# Mutating a minibinder against MraZ

The target was the bacterial transcriptional regulator MraZ.

Target sequence: MVELSEIIPKFYGRFKQTLDDKGRAAIPAKIREIVELMDMKTLMLRLIEKPNATLIRAYPVSYFREKILPMASNFDEETEMGIYKMQSVLAYCHQVRLDNQGRINFPPELLQSAKITKELRYIGMGDFFDIWDAGLYDKFVESGKGEQLQT

Starting minibinder: SRAMTYKIIIEILRTLIDITLTALFYYSEKLEEAEEKGASPGEIEGLREIAKFLRSKIKLFISMIKKAQELLEEELEKEAKQ

Structure prediction before any mutation:
């Protein structure tokens, strides 16, 4: 059985976008076409908060259900650690549907938590893409240059 | 062998998808630019039709890969039983 994600190219590249006055931002054309080919107009947005990396991770909902949700289900919710781990994955997810113009309408609390003000960076990450505040992304990239990342 | 033939067909279709997707990205970006600049309705509609055509071809190639993969799996199962 061939999965659609094995046929369609993954998310790549780096893109600039701007948040409008109503908290919406267009998806770059290249990313939008991949989402459309997956027959998905619905994304799962997940807040990622790390000491030097605060961002919104956007998944095609089919990928989230097939790959991310089963990972969270492996945690034992009958233990304190399992509850904590499940929450760290699931509690900050927001399902959104793209509007007729291909824009994400961000929940205001998600924008606040991700510290997004106006300028955005969309970053392809393979099976998903990340949405950063532009300033935070630029700082993240600059700190990485100082440490010399291995490939 | 029939299994090898299906494998070759799948690789050809993956290549066609890559080529067609490259074209789709190009025209989708041109459409985005035209809409932002307020280009003529005729130009916008032409770009939309090109993108629609390319998208339909990619969906066709995907369906053909799925069929070819089914046939490959059947052939490999027959070979395993011999």
């Amino acid at each position: 059985m061939v999965e659609l994600s094995e046929i369609i190219p993954k998310f790549y590249g780096r893109f600039k976008q701007t948040l409008d006055d109503k908290g919406r931002a267009a998806i770059p054309a290249k990313i939008r076409e991949i989402v459309e080919l997956m027959d998905m107009k619905t994304l799962m947005l997940r807040l990622i908060e790390k000491p030097n990396a605060t961002l919104i991770r956007a998944y095609p909902v089919s990928y989230f259900r097939e790959k991310i949700l089963p990972m969270a289900s492996n945690f034992d919710e009958e233990t304190e650690m399992g509850i904590y781990k499940m929450q760290s994955v699931l509690a900050y997810c927001h399902q959104v549907r793209l509007d007729n113009q291909g824009r994400i309408n961000f929940p205001p609390e998600l924008l606040q938590s991700a510290k997004i003000t106006k300028e955005l960076r969309y970053i392809g990450m393979g099976d998903f893409f990340d949405i950063w505040d532009a300033g935070l992304y630029d700082k993240f990239v600059e700190s990485g240059k100082g440490e010399q990342l291995q490939t | 062998s029939r299994a090898m033939t299906y494998k070759i067909i799948i690789e050809i279709l993956r290549t066609l998808i890559d080529i067609t997707l490259t074209a789709l990205f190009y025209y989708s970006e041109k459409l985005e630019e035209a809409e932002e600049k307020g280009a003529s309705p005729g130009e916008i509609e032409g770009l939309r039709e090109i993108a629609k055509f390319l998208r339909s071809k990619i969906k066709l190639f995907i369906s053909m890969i799925k069929k070819a993969q089914e046939l490959l799996e059947e052939e490999l199962e027959k070979e395993a039983k011999q």

Every structure and every binding outcome described here came from computational prediction, and none was measured.

## 1. S28D, R55F and I65L

With S28D, R55F and I65L, predicted binding deteriorated relative to the starting sequence, which remained the working design. The binder gained an acid on helix 1, while on helix 2 an arginine became aromatic and an isoleucine became leucine. Neither design could be placed reliably on MraZ, so no contacts explained the decline.

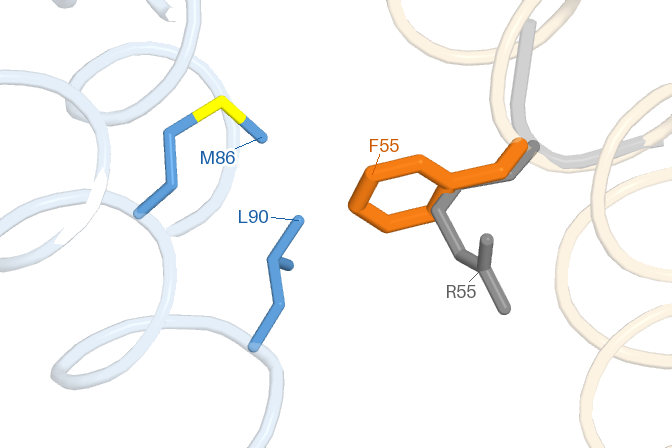
R55F near target Met86 and Leu90, with the old binder laid onto the new pose, the old side chain in gray, the new one in orange and target residues in blue. Throughout, dashed lines are the polar contacts of just the one model drawn; only those that persist from model to model count as bonds in the text.

## 2. F25Y, I58Y and Q69I

The prediction flagged F25Y, I58Y and Q69I for a loss of affinity. These mutations put a tyrosine on each binder helix and replaced a polar glutamine on helix 2 with hydrophobic isoleucine. The binding mode stayed uncertain, leaving the cause open, and none was kept.

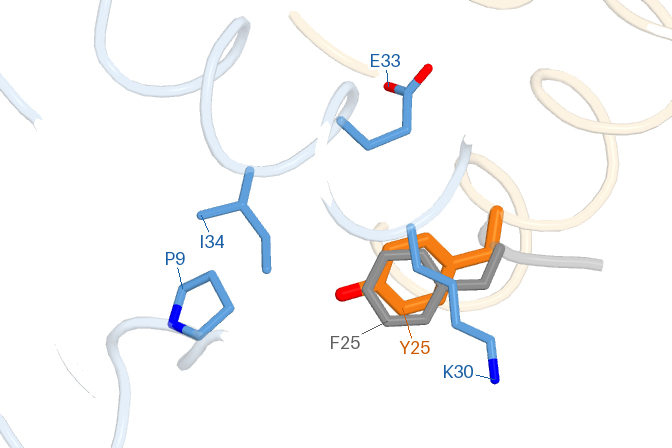
F25Y with target Pro9, Lys30, Glu33 and Ile34.

## 3. L24H

Under the L24H variant, interaction with the target was predicted to be disfavoured. A hydrophobic side chain on binder helix 1 became a polar ring, but there was no dependable model of either complex to show why that mattered. The binder kept Leu24.

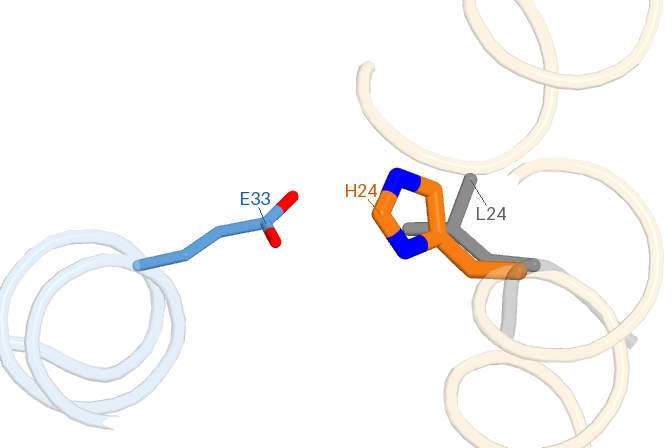
L24H beside target Glu33, with the old binder laid onto the new pose.

## 4. K66F

Swapped into the working design, K66F boosted predicted binding. With Lys66 the binder had no reliable placement; now Phe66, on helix 2, rested against target Val2, Leu4 and Ile7. These residues form a hydrophobic patch near the target's N-terminus, which plausibly suited an aromatic ring better than a flexible, charged lysine. K66F was carried forward.

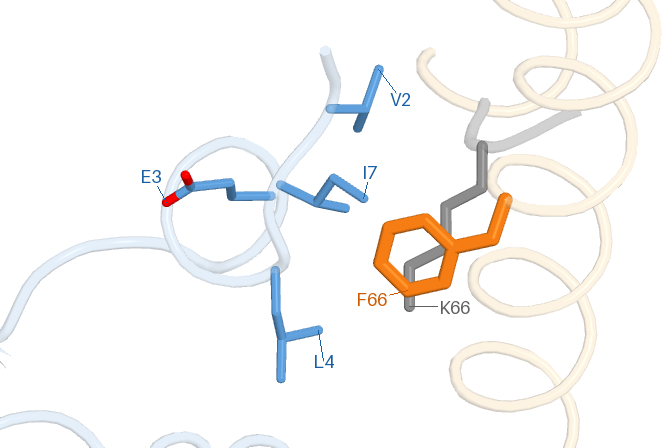
K66F with target Val2, Glu3, Leu4 and Ile7.

## 5. E32D, K59R and Q69Y

With E32D, K59R and Q69Y, predicted binding improved greatly over the working design. On helix 1, binder Glu32 had leaned on target Ala29 and hydrogen-bonded to its backbone; the shorter Asp32 instead formed a salt bridge with target Arg32. On helix 2, binder Lys59 had lain against target Leu37, whereas Arg59 only grazed target Glu36 and Leu37. Binder Tyr69 met target Val2, as Gln69 had, and binder Ile62 lost contact with target Ile7.

The new charge pair and the broader surface of tyrosine may both have helped, but their shares could not be separated. All three mutations were carried forward.

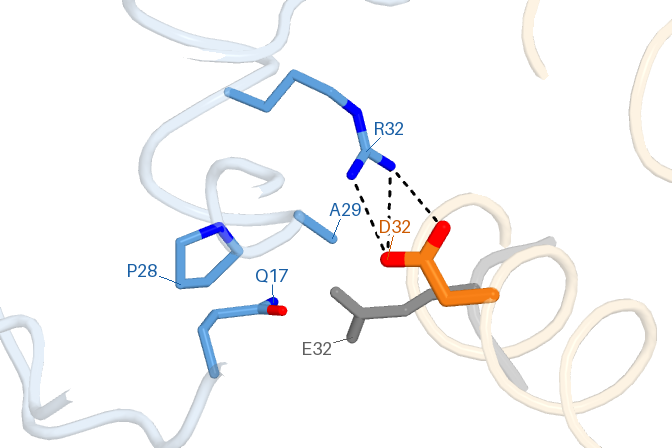
E32D with target Gln17, Pro28, Ala29 and Arg32.

## 6. L21F

L21F was flagged for a predicted gain in affinity. On helix 1, binder Leu21 had contacted target Pro9, and Phe21 extended that packing to target Ile8 and Leu37. Nearby, binder Phe25 also came against target Pro9. The larger ring probably filled the hydrophobic space between the target's loop and helix more completely. L21F joined the working design.

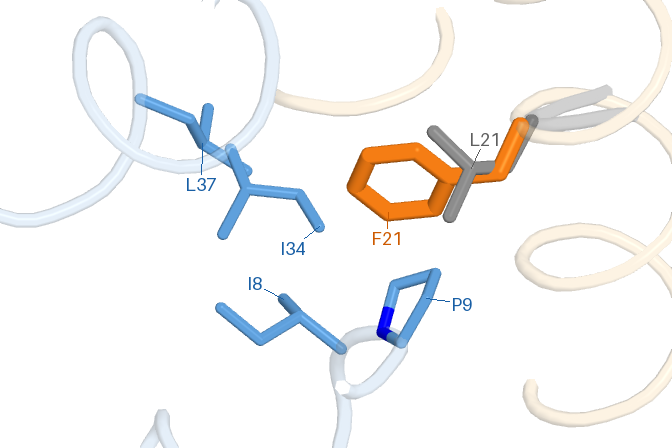
L21F with target Ile8, Pro9, Ile34 and Leu37.

## 7. E29D

Under E29D, the modelled interaction was strongly disfavoured. Binder Glu29, on helix 1, had only brushed target Ala29 and Lys30, while Asp29 formed a salt bridge with that lysine. The contacts did not explain the loss, a reminder that a new charge pair need not improve the whole complex. Glu29 stayed in the binder.

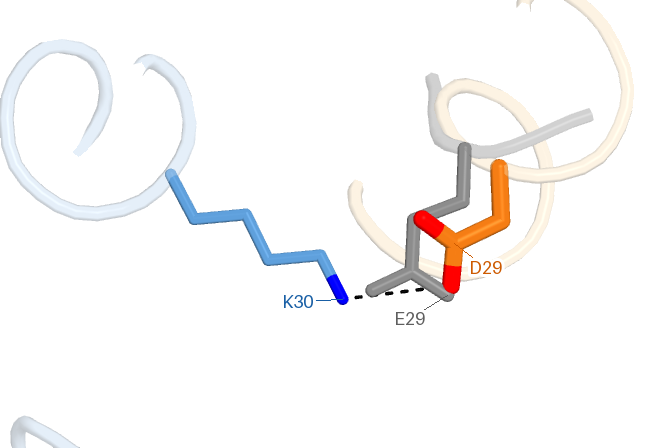
E29D beside target Lys30, with the old binder laid onto the new pose.

## 8. F21H

Introduced into the working design, F21H severely impaired predicted binding. Binder Phe21 had nestled against target Ile8, Pro9 and Leu37, and with histidine the binder could no longer be placed with confidence. A smaller, more polar ring was probably a poor match for these nonpolar neighbours. Phenylalanine was retained.

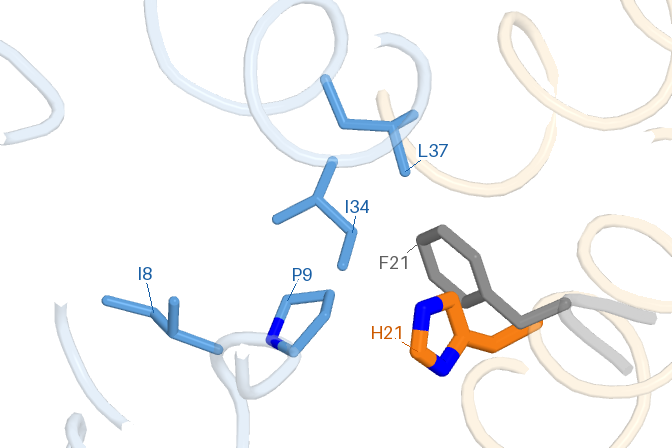
F21H with target Ile8, Pro9, Ile34 and Leu37.

## 9. D32N, F66I and Y69W

With D32N, F66I and Y69W, computed binding deteriorated sharply, and no dependable complex emerged. Asparagine removed the charge that had paired binder Asp32 with target Arg32. Isoleucine replaced the ring lying across target Val2, Glu3 and Leu4, and tryptophan enlarged the one beside Val2. Any of these could have contributed, and all were discarded.

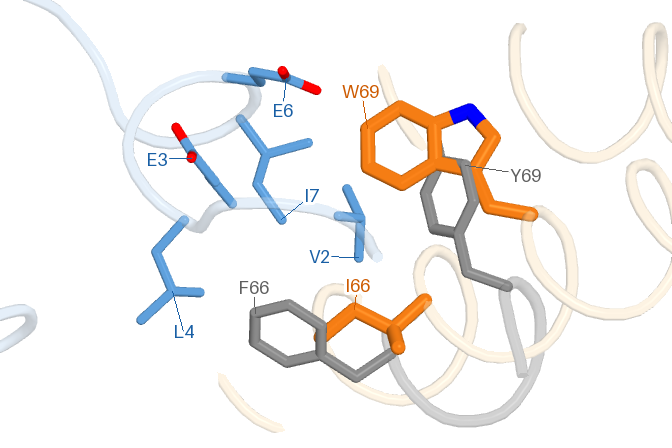
F66I and Y69W with target Val2, Glu3, Leu4, Glu6 and Ile7.

## 10. F25Y, S28G and R55M

The prediction flagged F25Y, S28G and R55M for a large affinity loss. Binder Phe25 had sat among target Pro9, Lys30, Glu33 and Ile34. That glutamate had also accepted a hydrogen bond from binder Ser28 and formed a salt bridge with binder Arg55.

The variant had no reliable placement and was dropped. Removing both polar partners of the glutamate may have been costly, as may adding a hydroxyl to a packed ring or putting flexible glycine in a helix.

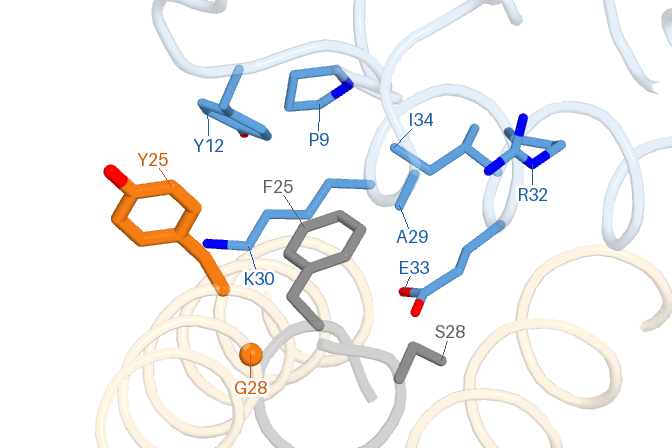
F25Y and S28G with target residues including Pro9, Lys30, Glu33 and Ile34.

## 11. D32Y

Under D32Y, interaction with MraZ was predicted to be disfavoured. Binder Tyr32 lay against target Ala26, giving up the salt bridge that aspartate had made with target Arg32. Contact with a small alanine apparently did not repay the lost charge pair, and the binder kept Asp32.

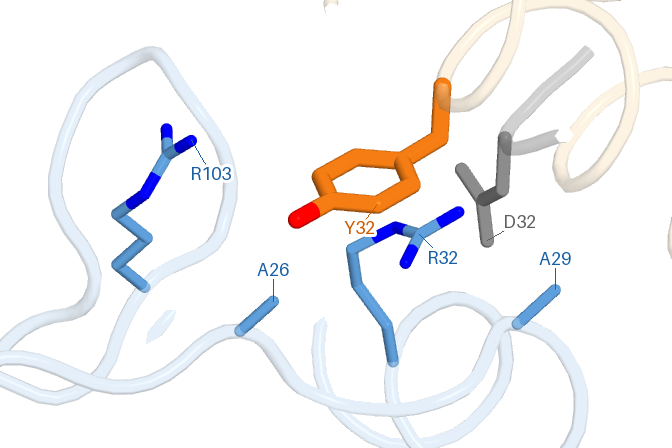
D32Y with target Ala26, Ala29, Arg32 and Arg103.

## 12. F25S, E29D and F66K

Swapped in together, F25S, E29D and F66K greatly impaired modelled binding. Binder Ser25 merely skimmed target Lys30, losing the broad packing of phenylalanine. Binder Asp29 grazed target Ala29, this time without a salt bridge, and binder Lys66 contacted target Ile7 in place of Val2, Glu3 and Leu4. Binder Phe21 left target Ile8 and picked up Lys30, Glu33 and Ile34.

This suggested an interface that had shifted on losing two rings, although E29D had also been damaging alone. The working design was unchanged.

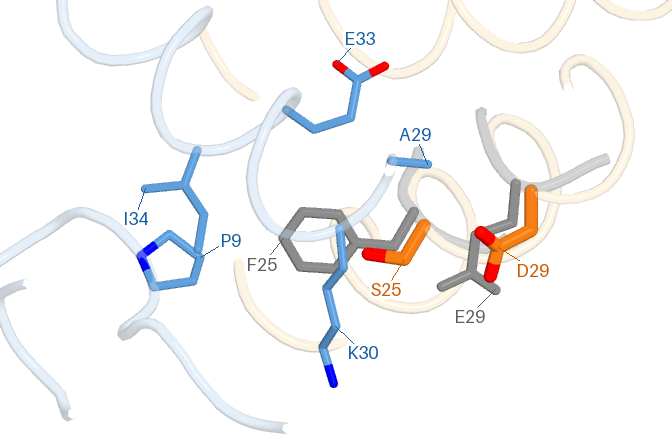
F25S and E29D with target Pro9, Ala29, Lys30, Glu33 and Ile34.

## 13. L24F

With L24F, predicted binding fell far below that of the working design. Binder Leu24 had rested against target Glu33, whereas the variant found no convincing binding mode. The ring may have been too bulky for this spot. Histidine had also fared worse here in the starting design, consistent with a preference for leucine over a ring, and leucine was kept.

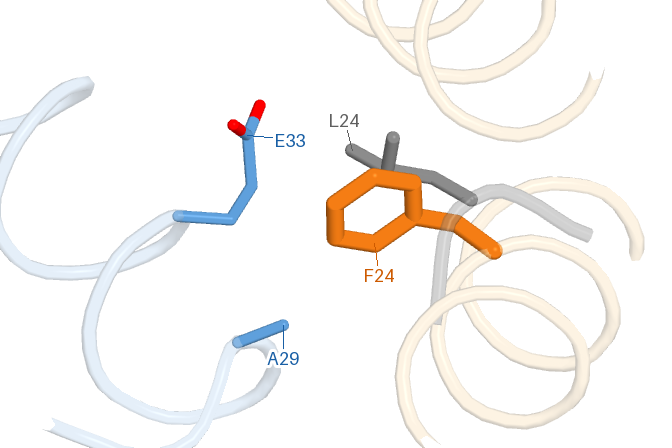
L24F with target Ala29 and Glu33.

## 14. I62L

I62L was flagged as making little difference to predicted affinity. On helix 2, binder Ile62 had contacted target Leu4 and Leu37; Leu62 kept the former and traded the latter for target Ile8. One hydrophobic contact seemingly stood in for another. With no clear gain, the working design retained Ile62.

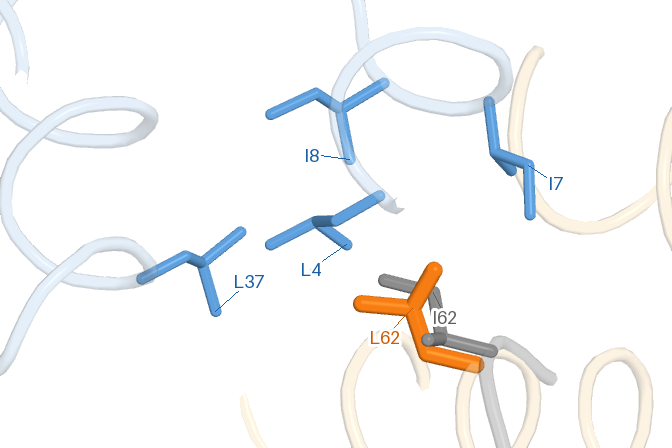
I62L with target Leu4, Ile7, Ile8 and Leu37.

## 15. F21Y, S28T and D32Y

Under F21Y, S28T and D32Y, the computed interaction was heavily disfavoured, and the binder's position became uncertain. Binder Tyr21 added a hydroxyl to a ring that had faced nonpolar residues, binder Thr28 added a methyl where serine had bonded to target Glu33, and binder Tyr32 removed the acid paired with target Arg32. D32Y had hurt alone, so the steeper fall suggested a further cost from one or both of the others. None was kept.

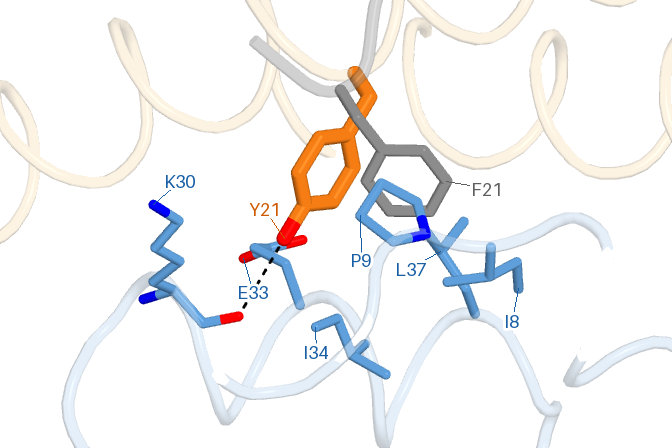
F21Y with target Ile8, Pro9, Lys30, Glu33, Ile34 and Leu37.

## 16. I62V

Placed in the working design, I62V did not appreciably alter predicted binding. Binder Val62, one carbon smaller, only just reached target Leu4, where isoleucine had packed against Leu4 and Leu37. Together with I62L, this suggested that the exact fit here mattered little among these aliphatic side chains. Isoleucine stayed.

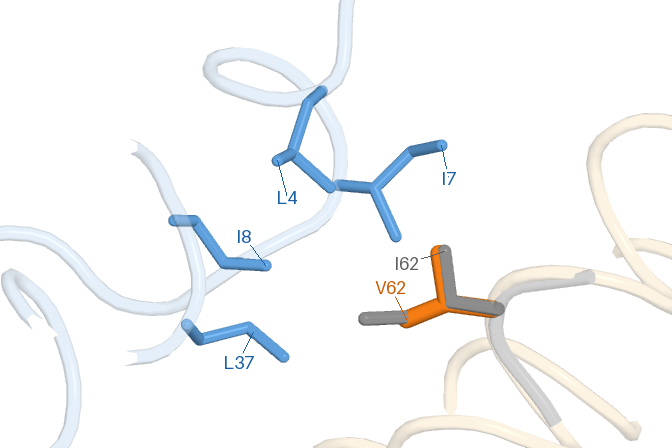
I62V with target Leu4, Ile7, Ile8 and Leu37.

## 17. F25H, E29K and R55Y

With F25H, E29K and R55Y, expected binding deteriorated steeply, leaving no trustworthy model of the complex. Binder His25 made a well-packed ring more polar, binder Lys29 put a positive charge at a position that had been near target Lys30, and binder Tyr55 could not form a salt bridge with target Glu33. Each was a plausible cause, and all were set aside.

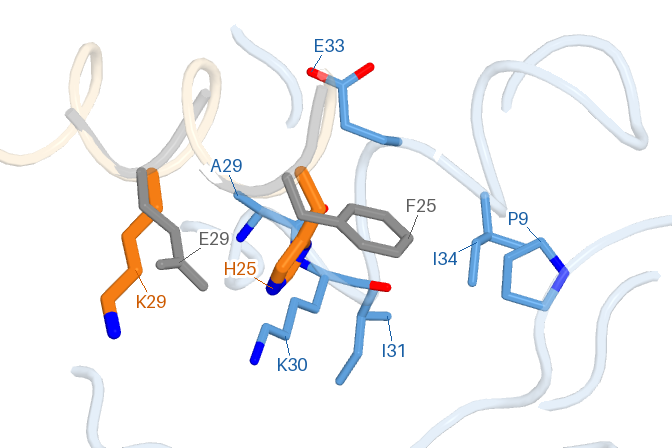
F25H and E29K near target Pro9, Lys30, Glu33 and Ile34, with the variant laid onto the earlier design's pose.

## 18. F25L, D32V and R55K

The prediction flagged F25L, D32V and R55K for a large drop in affinity. Binder Leu25 remained hydrophobic but lacked the ring that had met target Pro9 and Ile34. Binder Lys55 remained positive but lacked the guanidinium group that had engaged target Glu33, and binder Val32 offered target Arg32 no charge. With no reliable placement, the effects could not be untangled, and the variant was dropped.

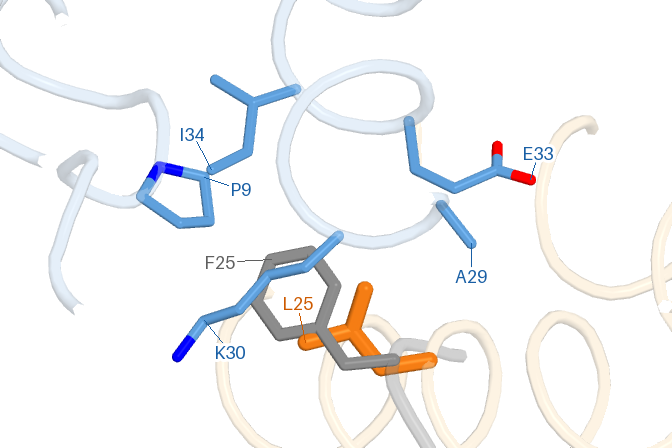
F25L with target Pro9, Ala29, Lys30, Glu33 and Ile34.

## What MraZ wanted from a binder

The best design overall carried L21F, E32D, K59R, K66F and Q69Y. It had a confidently modelled interface and was predicted to bind far better than the start.

Final sequence: SRAMTYKIIIEILRTLIDITFTALFYYSEKLDEAEEKGASPGEIEGLREIAKFLRSKIRLFISMIFKAYELLEEELEKEAKQ

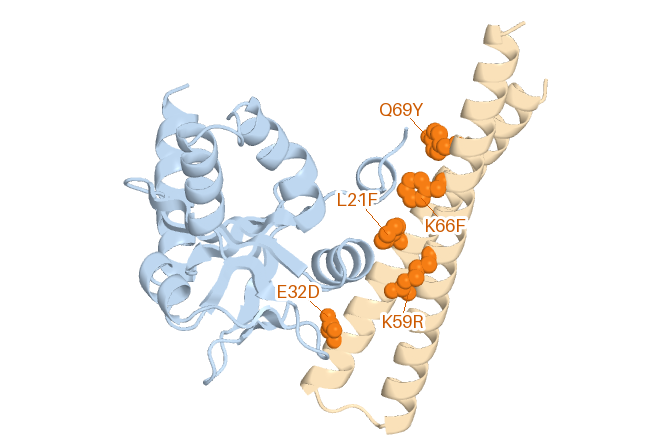
The whole final complex, with the target in pale blue, the binder in pale orange and the side chains that differ from the start as orange spheres.

The predictions favoured phenylalanine at binder positions 21 and 66, each a gain on its own. The first covered target Ile8, Pro9 and Leu37, and the second covered target Val2, Glu3 and Leu4. Binder Phe25 also packed broadly, and every variant replacing it fared worse, though always with other mutations present. Around these rings, binder Ile17 and Ile65 met target Ile7, binder Ile58 met target Leu37, and binder Tyr69 met target Val2. Binder position 62 accepted isoleucine, leucine or valine.

The favoured polar arrangement paired binder Asp32 with target Arg32, and gave target Glu33 a hydrogen bond from binder Ser28, a salt bridge from binder Arg55 and packing from binder Leu24. Binder Arg14 bonded to the backbone of target Glu6 but was never varied.

The predictions argued against histidine at binder position 21, histidine or phenylalanine at 24, aspartate at 29 and tyrosine at 32. Combinations that replaced binder Ser28 or Arg55 also fared poorly, although neither position was tested alone.